A tryptophan sits on one side of the site we are looking at, with a loop of glycines and acidic residues nearby and a partly hydrophobic helix beyond. The site belongs to an ASCH domain-containing protein from Maricaulis, and our binder is a helical miniprotein of 92 residues. All structures and binding effects here are model predictions, and experiments might show something different.

The target sequence is: MTPEQEKAWQAFCQTRGHEGTPVFVGAFGDGPELADELLALILIDQKTATCSRAIWYGQQGLALPEPGDLCLILDGQGRPRCVIETVSARIAPFSSGDADFARAEGEGDLSFEWWRAAHVDYFTREAARAGLTFDLDEDVVFEHFRRVWTVPETDAE

The starting binder is: MTKYSKFHDAFIRHYKILKEKLNEGLNPKIALFVLAVQLRLTYEWLLKQGKDEEDDKKTKKAYDKRIKLTEKYYKSGNLKNLEEDFEELIKE

This is the structural model for those sequences.
Amino acid sequence: MTPEQEKAWQAFCQTRGHEGTPVFVGAFGDGPELADELLALILIDQKTATCSRAIWYGQQGLALPEPGDLCLILDGQGRPRCVIETVSARIAPFSSGDADFARAEGEGDLSFEWWRAAHVDYFTREAARAGLTFDLDEDVVFEHFRRVWTVPETDAE
Amino acid sequence: MTKYSKFHDAFIRHYKILKEKLNEGLNPKIALFVLAVQLRLTYEWLLKQGKDEEDDKKTKKAYDKRIKLTEKYYKSGNLKNLEEDFEELIKE
């Protein structure tokens, strides 16, 4: 964690009486522009779910998410912006995703069709960077979360 | 369904969310940024759904008009005529 990230995390800890470290510190998306955009959806409570390839957790050296896990979420410039808490998580084939999950992920036109197309594209690009392919039967983690703390600060543009 | 009607439905949905968030006191810059993001994500996805010259032209015109209006209010911060302007677009 950078000094700014550590300061934000300690401020959260003091506000909630929490001790420990976040299970994850990072941004959503695969670049700074998408990170800012997905963060904005979280900050207005429109995005309350996320979907990650199960293999991604091993590649990051991360344990699979469990209810109560706390993550420090960054903007596209690595600045801390909020803390989210895992509400639920399940591992299942990507093809088991549905309209309810797509709506909870809160992206695009909010349809299942947008959600499926966007995530096939995202996971295909992610897999390709590791020399792998993505298919619809690959296990992913379907996670619901809530934003439990927001960094008191400057305008997010 | 045409791309235009899909885009128009998405616009109505996200404008309703914008209105609700502004009534709740959300920072207008954040709310308008989200509207712009959601419209762009929707529009870019629709562009990938086969070619139809008339539908594509109509959809692009609708997108450009709504993004320009969203950027106008984002930059000015003056929301006085926002509902009037966006409500007119819903009727198209």
């Amino acid at each position: 964690m950078t000094p700014e990230q550590e300061k934000a995390w300690q401020a959260f800890c003091q506000t909630r009486g929490h001790e420990g470290t976040p299970v994850f510190v990072g941004a959503f998306g695969d670049g700074p522009e998408l990170a800012d955009e997905l963060l904005a959806l979280i900050l207005i409570d429109q995005k309350t779910a996320t979907c990650s390839r199960a293999i991604w957790y091993g590649q990051q050296g991360l344990a699979l998410p469990e209810p109560g896990d706390l993550c420090l979420i960054l903007d596209g410039q690595g600045r801390p912006r909020c803390v989210i808490e895992t509400v639920s998580a399940r591992i299942a084939p990507f093809s088991s995703g549905d309209a309810d999950f797509a709506r909870a992920e809160g992206e695009g036109d909010l349809s299942f069709e947008w959600w499926r197309a966007a995530h096939v594209d995202y996971f295909t690009r992610e897999a390709a960077r590791a020399g792998l392919t993505f298919d619809l039967d690959e296990d992913v983690v379907f996670e619901h979360f809530r934003r439990v703390w927001t960094v008191p600060e400057t305008d997010a543009e | 369904m045409t791309k235009y009607s899909k885009f128009h439905d998405a616009f109505i949905r996200h404008y309703k969310i914008l209105k609700e968030k502004l009534n709740e006191g959300l920072n207008p810059k954040i709310a308008l940024f989200v509207l712009a993001v959601q419209l762009r994500l929707t529009y870019e996805w629709l562009l990938k759904q086969g070619k139809d010259e008339e539908d594509d032209k109509k959809t692009k015109k609708a997108y450009d008009k709504r993004i320009k209006l969203t950027e106008k209010y984002y930059k000015s911060g003056n929301l006085k005529n926002l509902e009037e302007d966006f409500e007119e677009l819903i009727k198209e």

That tryptophan is the target's Trp114, the loop runs from Gly106 to Leu110, and the helix carries Glu37, Ala40, Leu41 and Ile44. The binder meets them mainly with its first two helices. Every substitution is made in the binder, on the best design so far.

We begin with tyrosine in place of Arg13 and serine in place of Leu41. In the first helix, Arg13 hydrogen-bonds to the target's Asp109 backbone and touches Leu110; in the second, the binder's Leu41 rests against Gly108 and Trp114. Computed binding goes down sharply. The complex has no reliable placement, though serine plausibly leaves Trp114 poorly covered.

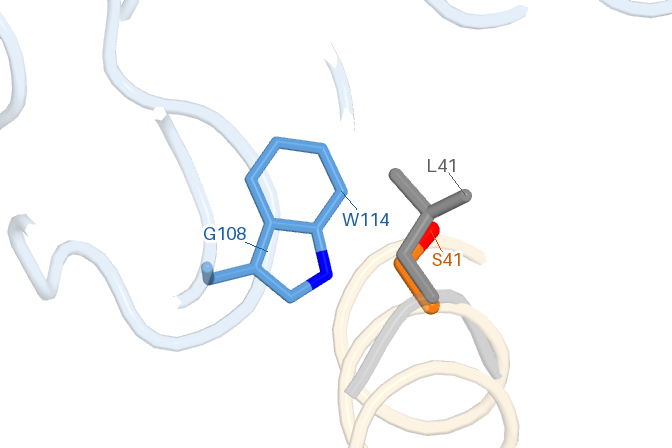
Serine in place of Leu41, overlaid on the earlier pose near Gly108 and Trp114, with the old side chain gray, the new one orange and target residues blue. The close-ups each come from a single predicted structure, whose polar contacts are dashed; only those that persist from model to model count as bonds in the text.

Next come glutamate in place of Ala10, histidine in place of Gln38 and lysine in place of Arg40. Ala10 touches the target's Asp109, Arg40 pairs with Glu37, and Gln38 hydrogen-bonds to Gln46 and the backbone of Gly106 and Gly108. This candidate is a far poorer predicted binder. Its position is uncertain, but histidine may be unable to reproduce the glutamine's bonds.

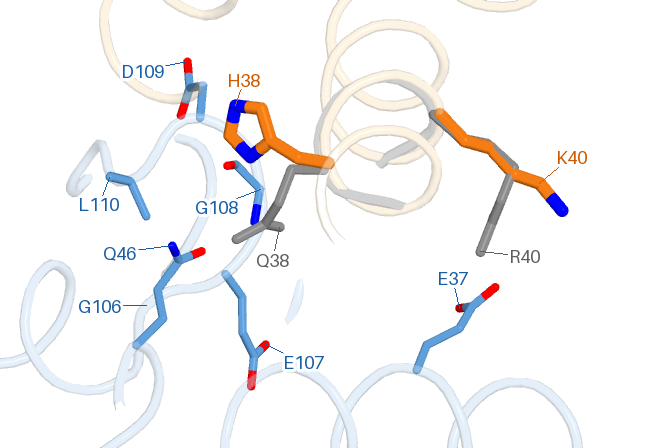
Histidine and lysine in place of Gln38 and Arg40, overlaid near Glu37, Gln46 and the Gly106 loop.

Now take lysine in place of both Arg13 and Thr42, which each hydrogen-bond to the target's Asp109 backbone. The pair is predicted to be strongly deleterious. No dependable pose emerges, suggesting that positive charge alone does not satisfy this acidic loop.

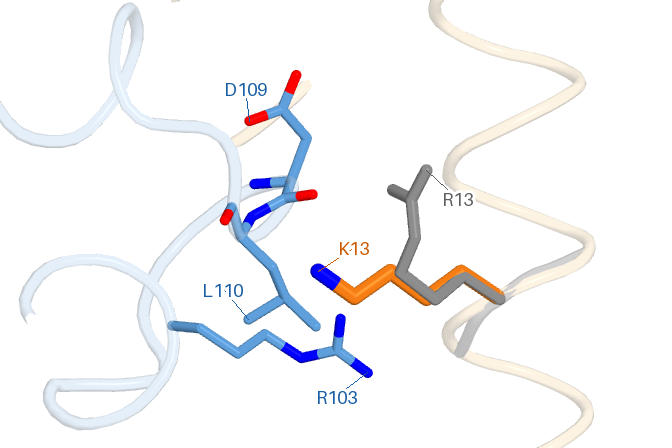
Lysine in place of Arg13, overlaid near Arg103, Asp109 and Leu110.

Another candidate has arginine in place of Thr42 and histidine in place of both Trp45 and Tyr74. Thr42 sits against the target's Asp109, Trp45 covers Glu113, Trp114 and Ala117, and Tyr74, in the third helix, makes no lasting contact. It comes out far behind in the prediction. The docking is unresolved; a smaller, more polar ring may suit the Trp114 patch badly.

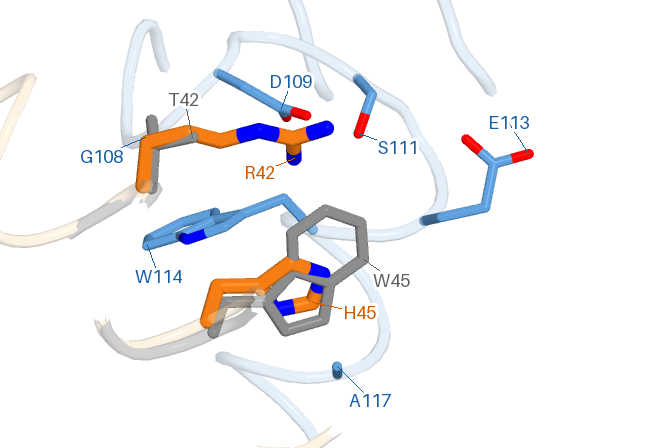
Arginine and histidine in place of Thr42 and Trp45, overlaid near Asp109, Glu113 and Trp114.

Consider methionine in place of His14, phenylalanine in place of Val34 and isoleucine in place of Gln38. His14 and Gln38 both bond to the target's Gly108 backbone, while Val34 nestles among Ala40, Leu41 and Ile44. These are predicted to diminish binding greatly. We have no trustworthy structure, but nonpolar side chains cannot supply those hydrogen bonds.

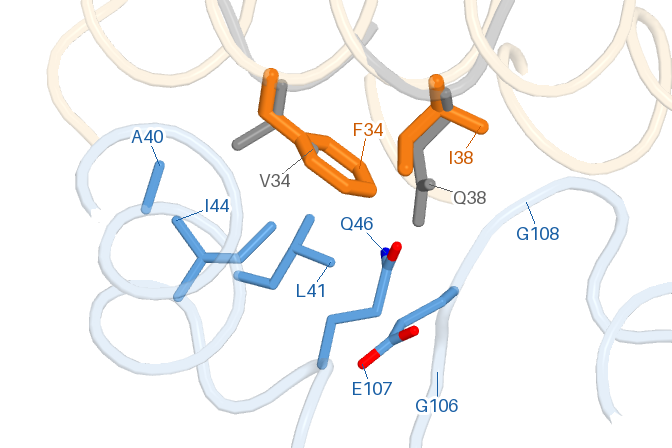
Phenylalanine and isoleucine in place of Val34 and Gln38, overlaid near Leu41, Ile44 and Gly108.

We turn to glutamine in place of Arg13, methionine in place of Asn27 and threonine in place of Val37. Arg13 reaches the target's Asp109 and Leu110, Val37 touches Glu37, and Asn27, in a loop, has no steady partner. Computed binding drops steeply. Without a credible pose, the cause stays open.

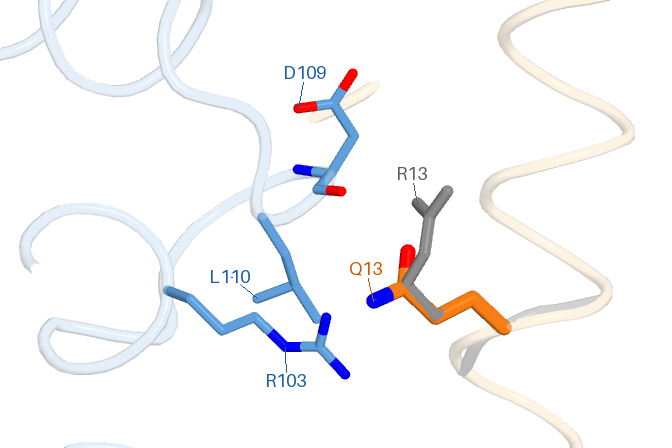
Glutamine in place of Arg13, overlaid near Arg103, Asp109 and Leu110.

What about tyrosine in place of His14, which contacts the target's Gly108 and Leu110, and valine in place of Trp45, which lies against Trp114? The result is a much poorer predicted binder. The arrangement is uncertain, but tyrosine may crowd the loop, and valine offers little surface to Trp114.

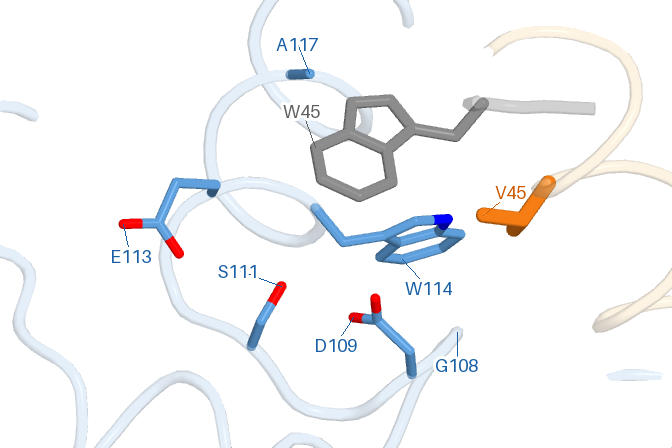
Valine in place of Trp45, with Glu113, Trp114 and Ala117.

Then we have valine in place of Lys21, serine in place of Val34 and phenylalanine in place of Gln38. Lys21, in the first helix, touches the target's Ile44 and bonds to its backbone; Val34 also meets Ile44, and Gln38 holds the glycine loop. The combination is predicted to be highly deleterious. The model cannot settle on a complex, perhaps because polar and hydrophobic contacts are sacrificed together.

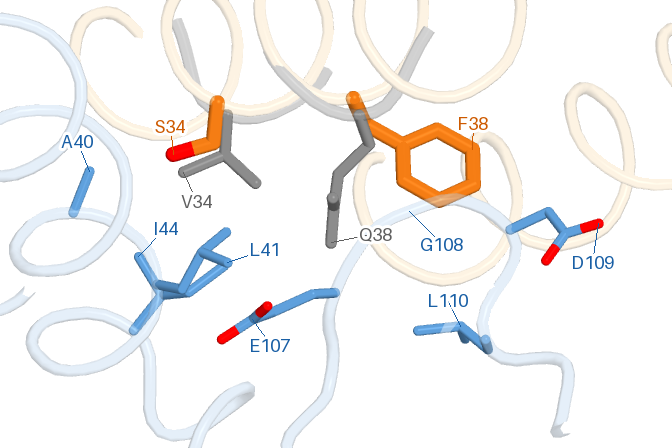
Serine and phenylalanine in place of Val34 and Gln38, overlaid near Leu41, Ile44 and Gly108.

The following candidate carries glutamine in place of Ala10, tyrosine in place of Lys21 and histidine in place of Tyr74. Ala10 and Lys21 touch the target's Asp109 and Ile44 respectively, while Tyr74 has no regular contact. It falls well behind the starting design in the prediction. No pose is convincing, so losing the lysine's hydrogen bond is only one possible explanation.

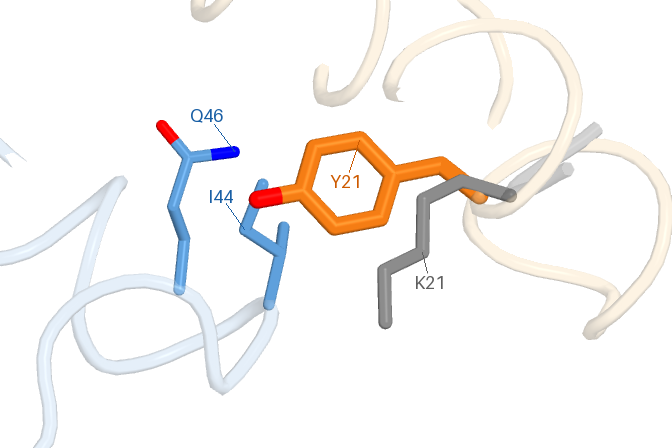
Tyrosine in place of Lys21, overlaid near Ile44 and Gln46.

Now put arginine in place of both the binder's Leu41, which lies against Gly108 and Trp114, and its noncontacting Tyr74. This is predicted to boost binding, and it becomes the best design so far. Arg41 keeps the leucine's contacts, including a backbone hydrogen bond to Trp114, and adds salt bridges to Glu37 and Glu107. Arginine probably fits because its long stem covers the ring while its tip reaches the acids. Arg74 stays clear of the target, although its share cannot be separated. Elsewhere, the binder's Ile30 settles against the target helix, while Ala10 leaves Asp109 and Gln38 lets go of Leu41 and Gln46.

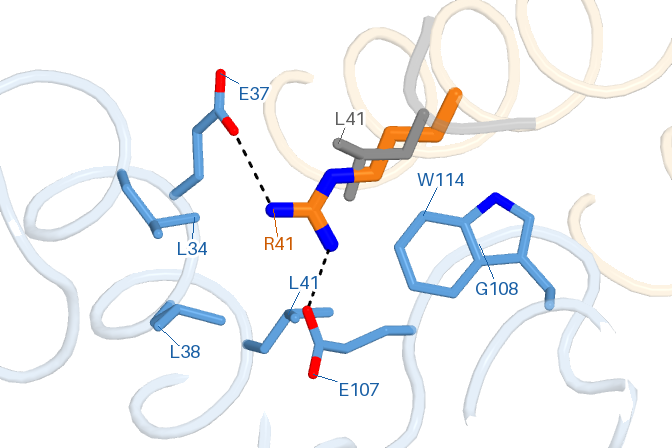
Arginine in place of Leu41, with Glu37, Glu107, Gly108 and Trp114.

On that background come asparagine in place of His14, tyrosine in place of Leu26 and leucine in place of Ile30. His14 contacts the target's Gly108 and Leu110, Leu26 reaches Ile44 from a loop, and Ile30, in the second helix, meets Ala40, Leu43 and Ile44. Computed binding goes up, and we carry all three forward. Tyr26 still touches Ile44 and adds a hydrogen bond to Asp45, a plausible source of the gain. Asn14 keeps the Gly108 bond but leaves Leu110, and Leu30 retains its predecessor's partners. Ala10 regains Asp109, while Arg41 parts from Glu37 and Gly108.

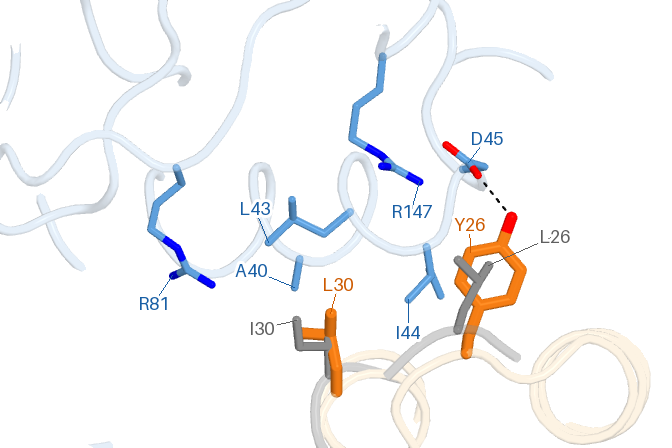
Tyrosine and leucine in place of Leu26 and Ile30, with Ala40, Leu43, Ile44 and Asp45.

Next are valine in place of Leu30, threonine in place of Val34 and isoleucine in place of Arg41. The first two positions face the target helix, and Arg41 engages Glu107 and Trp114. The candidate is a poorer predicted binder. Val30 no longer reaches Leu43, Thr34 brings a hydroxyl into hydrophobic surroundings, and Ile41 touches Trp114 without the salt bridge or backbone bond. Any of these could contribute.

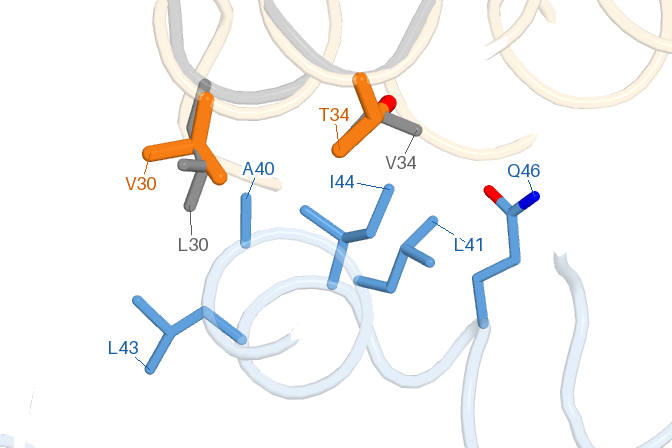
Valine and threonine in place of Leu30 and Val34, with Ala40, Leu41, Leu43 and Ile44.

Suppose we put leucine in place of Ala31, arginine in place of Phe33 and glutamate in place of Arg41. Ala31 only grazes the target's Ile44, Phe33 lies over Glu37 and Ala40, and Arg41 pairs with Glu107. Predicted binding goes down a long way. Leu31 gains contact with Ile44, but Arg33 merely brushes Asp36, and Glu41 brings negative charge close to Glu37. Repulsion and lost packing are likely causes, and the bonds from Asn14 to Gly108 and Gln38 to Gly106 disappear too.

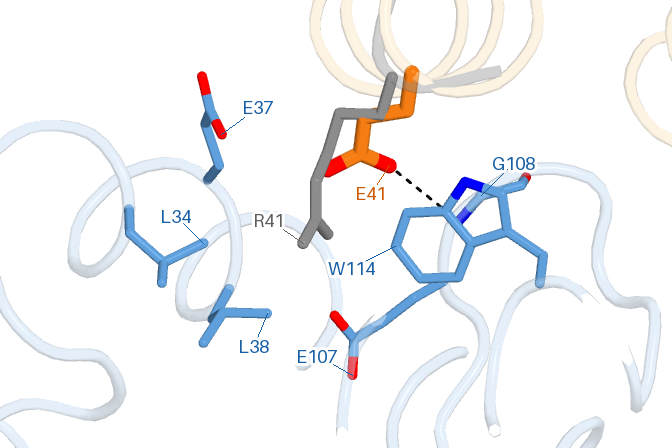
Glutamate in place of Arg41, with Glu37, Glu107 and Trp114.

Here is threonine in place of Gln38, which bonds to the target's Gly106 and Gly108, with arginine in place of Thr42, which bonds to Asp109. The prediction puts it far behind the best design so far. Arg42 forms a salt bridge with Asp109, but both positions lose their hydrogen bonds to the backbone, as do Asn14 and Arg41. A new charge pair apparently cannot make up for that network.

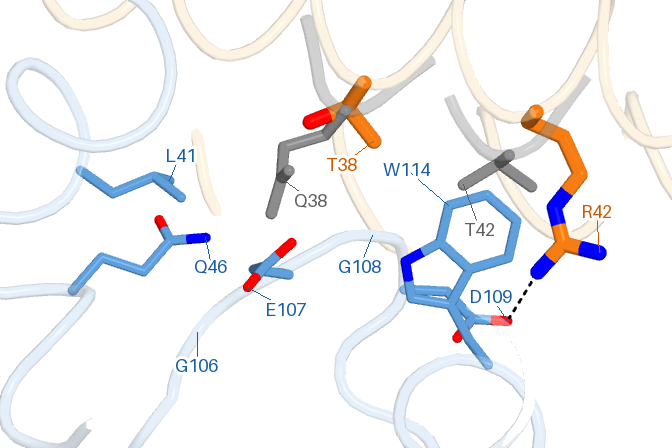
Threonine and arginine in place of Gln38 and Thr42, with Gly106, Gly108, Asp109 and Trp114.

Now come glutamate in place of Asp9, phenylalanine in place of Trp45 and alanine in place of Lys68. Only Trp45 steadily touches the target, at Glu113, Trp114 and Ala117. The set is predicted to be neutral and is not kept. Phe45 loses Glu113 but still covers the other two, which seems to suffice.

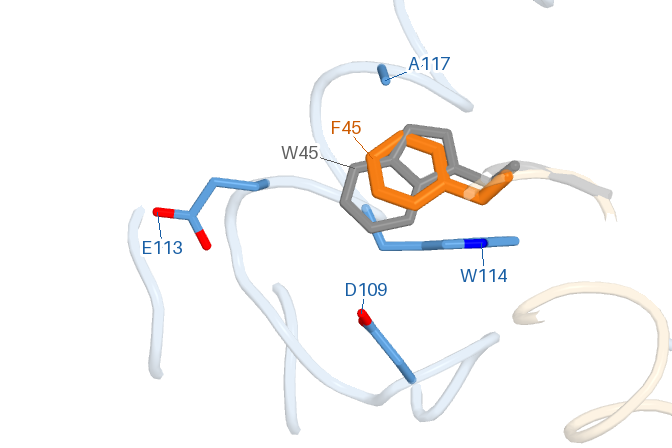
Phenylalanine in place of Trp45, with Glu113, Trp114 and Ala117.

Take glutamine in place of Asn14 and glutamate in place of Thr42, whose side chains bond to the target's Gly108 and Asp109 backbone respectively. They are predicted to diminish binding severely. Gln14 preserves its bond, whereas Glu42 loses the threonine's and sets a like charge beside Asp109, making it the likelier cause. Arg41's backbone bond to Trp114 also goes.

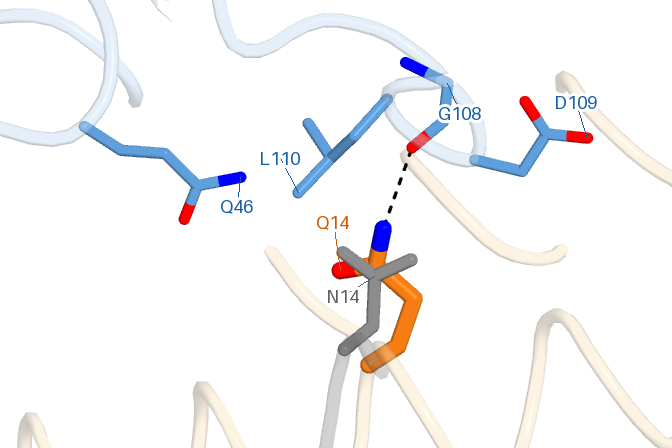
Glutamine in place of Asn14, with Gln46, Gly108, Asp109 and Leu110.

We also have isoleucine in place of Leu30, against the target helix, and phenylalanine in place of Trp45, against the Trp114 patch. Computed binding is about level, so the best design so far stands. Ile30 keeps the same partners, and Phe45 again gives up only Glu113, suggesting that both positions tolerate close relatives.

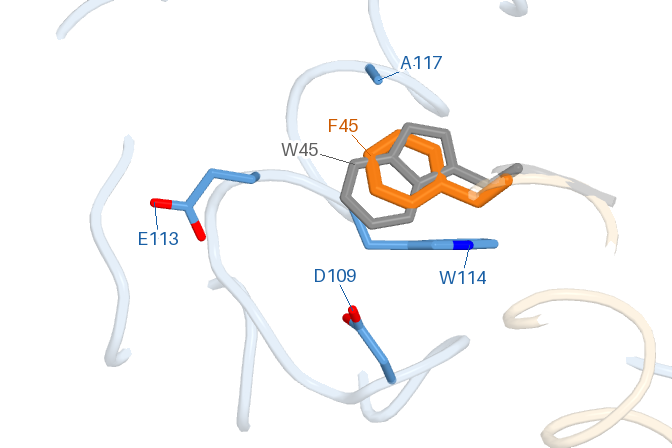
Phenylalanine in place of Trp45, beside Asp109, Glu113, Trp114 and Ala117.

The overall best design therefore carries Asn14, Tyr26, Leu30, Arg41 and Arg74. It comes out far ahead of the start in the prediction, with a confidently modelled interface.

Its sequence is: MTKYSKFHDAFIRNYKILKEKLNEGYNPKLALFVLAVQLRRTYEWLLKQGKDEEDDKKTKKAYDKRIKLTEKYRKSGNLKNLEEDFEELIKE

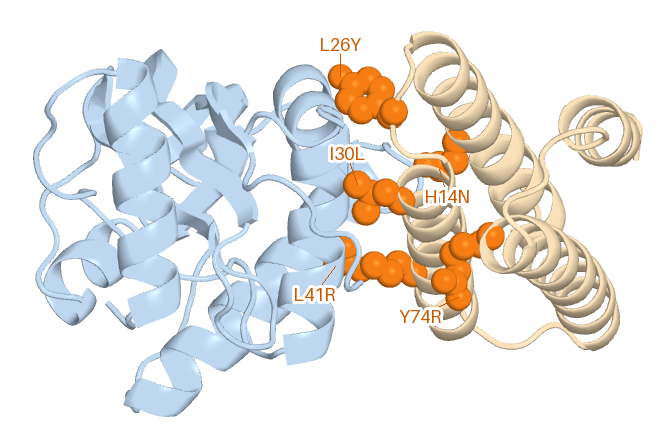
The final complex, with the target pale blue, the binder pale orange and the changed side chains as orange spheres.

So what does this target want? Since the substitutions came in groups, each preference is an inference. At the glycine loop, the predictions favor neutral polar side chains that bond to its backbone: the binder's Asn14, Gln38 and Thr42. Beside Trp114, they favor arginine at binder position 41, where it also reaches Glu107, and tryptophan or phenylalanine at 45. Along the target helix, they favor leucine or isoleucine at 30 and retaining Val34 and Phe33, edged by Lys21, Tyr26 and Arg40 for polar contacts with Ile44, Asp45 and Glu37.

The predictions argue against acidic side chains at binder positions 41 and 42, long basic ones at 42, and small replacements facing Trp114. They also discourage replacing Gln38, or trading hydrogen bonds to the loop's backbone for a new salt bridge.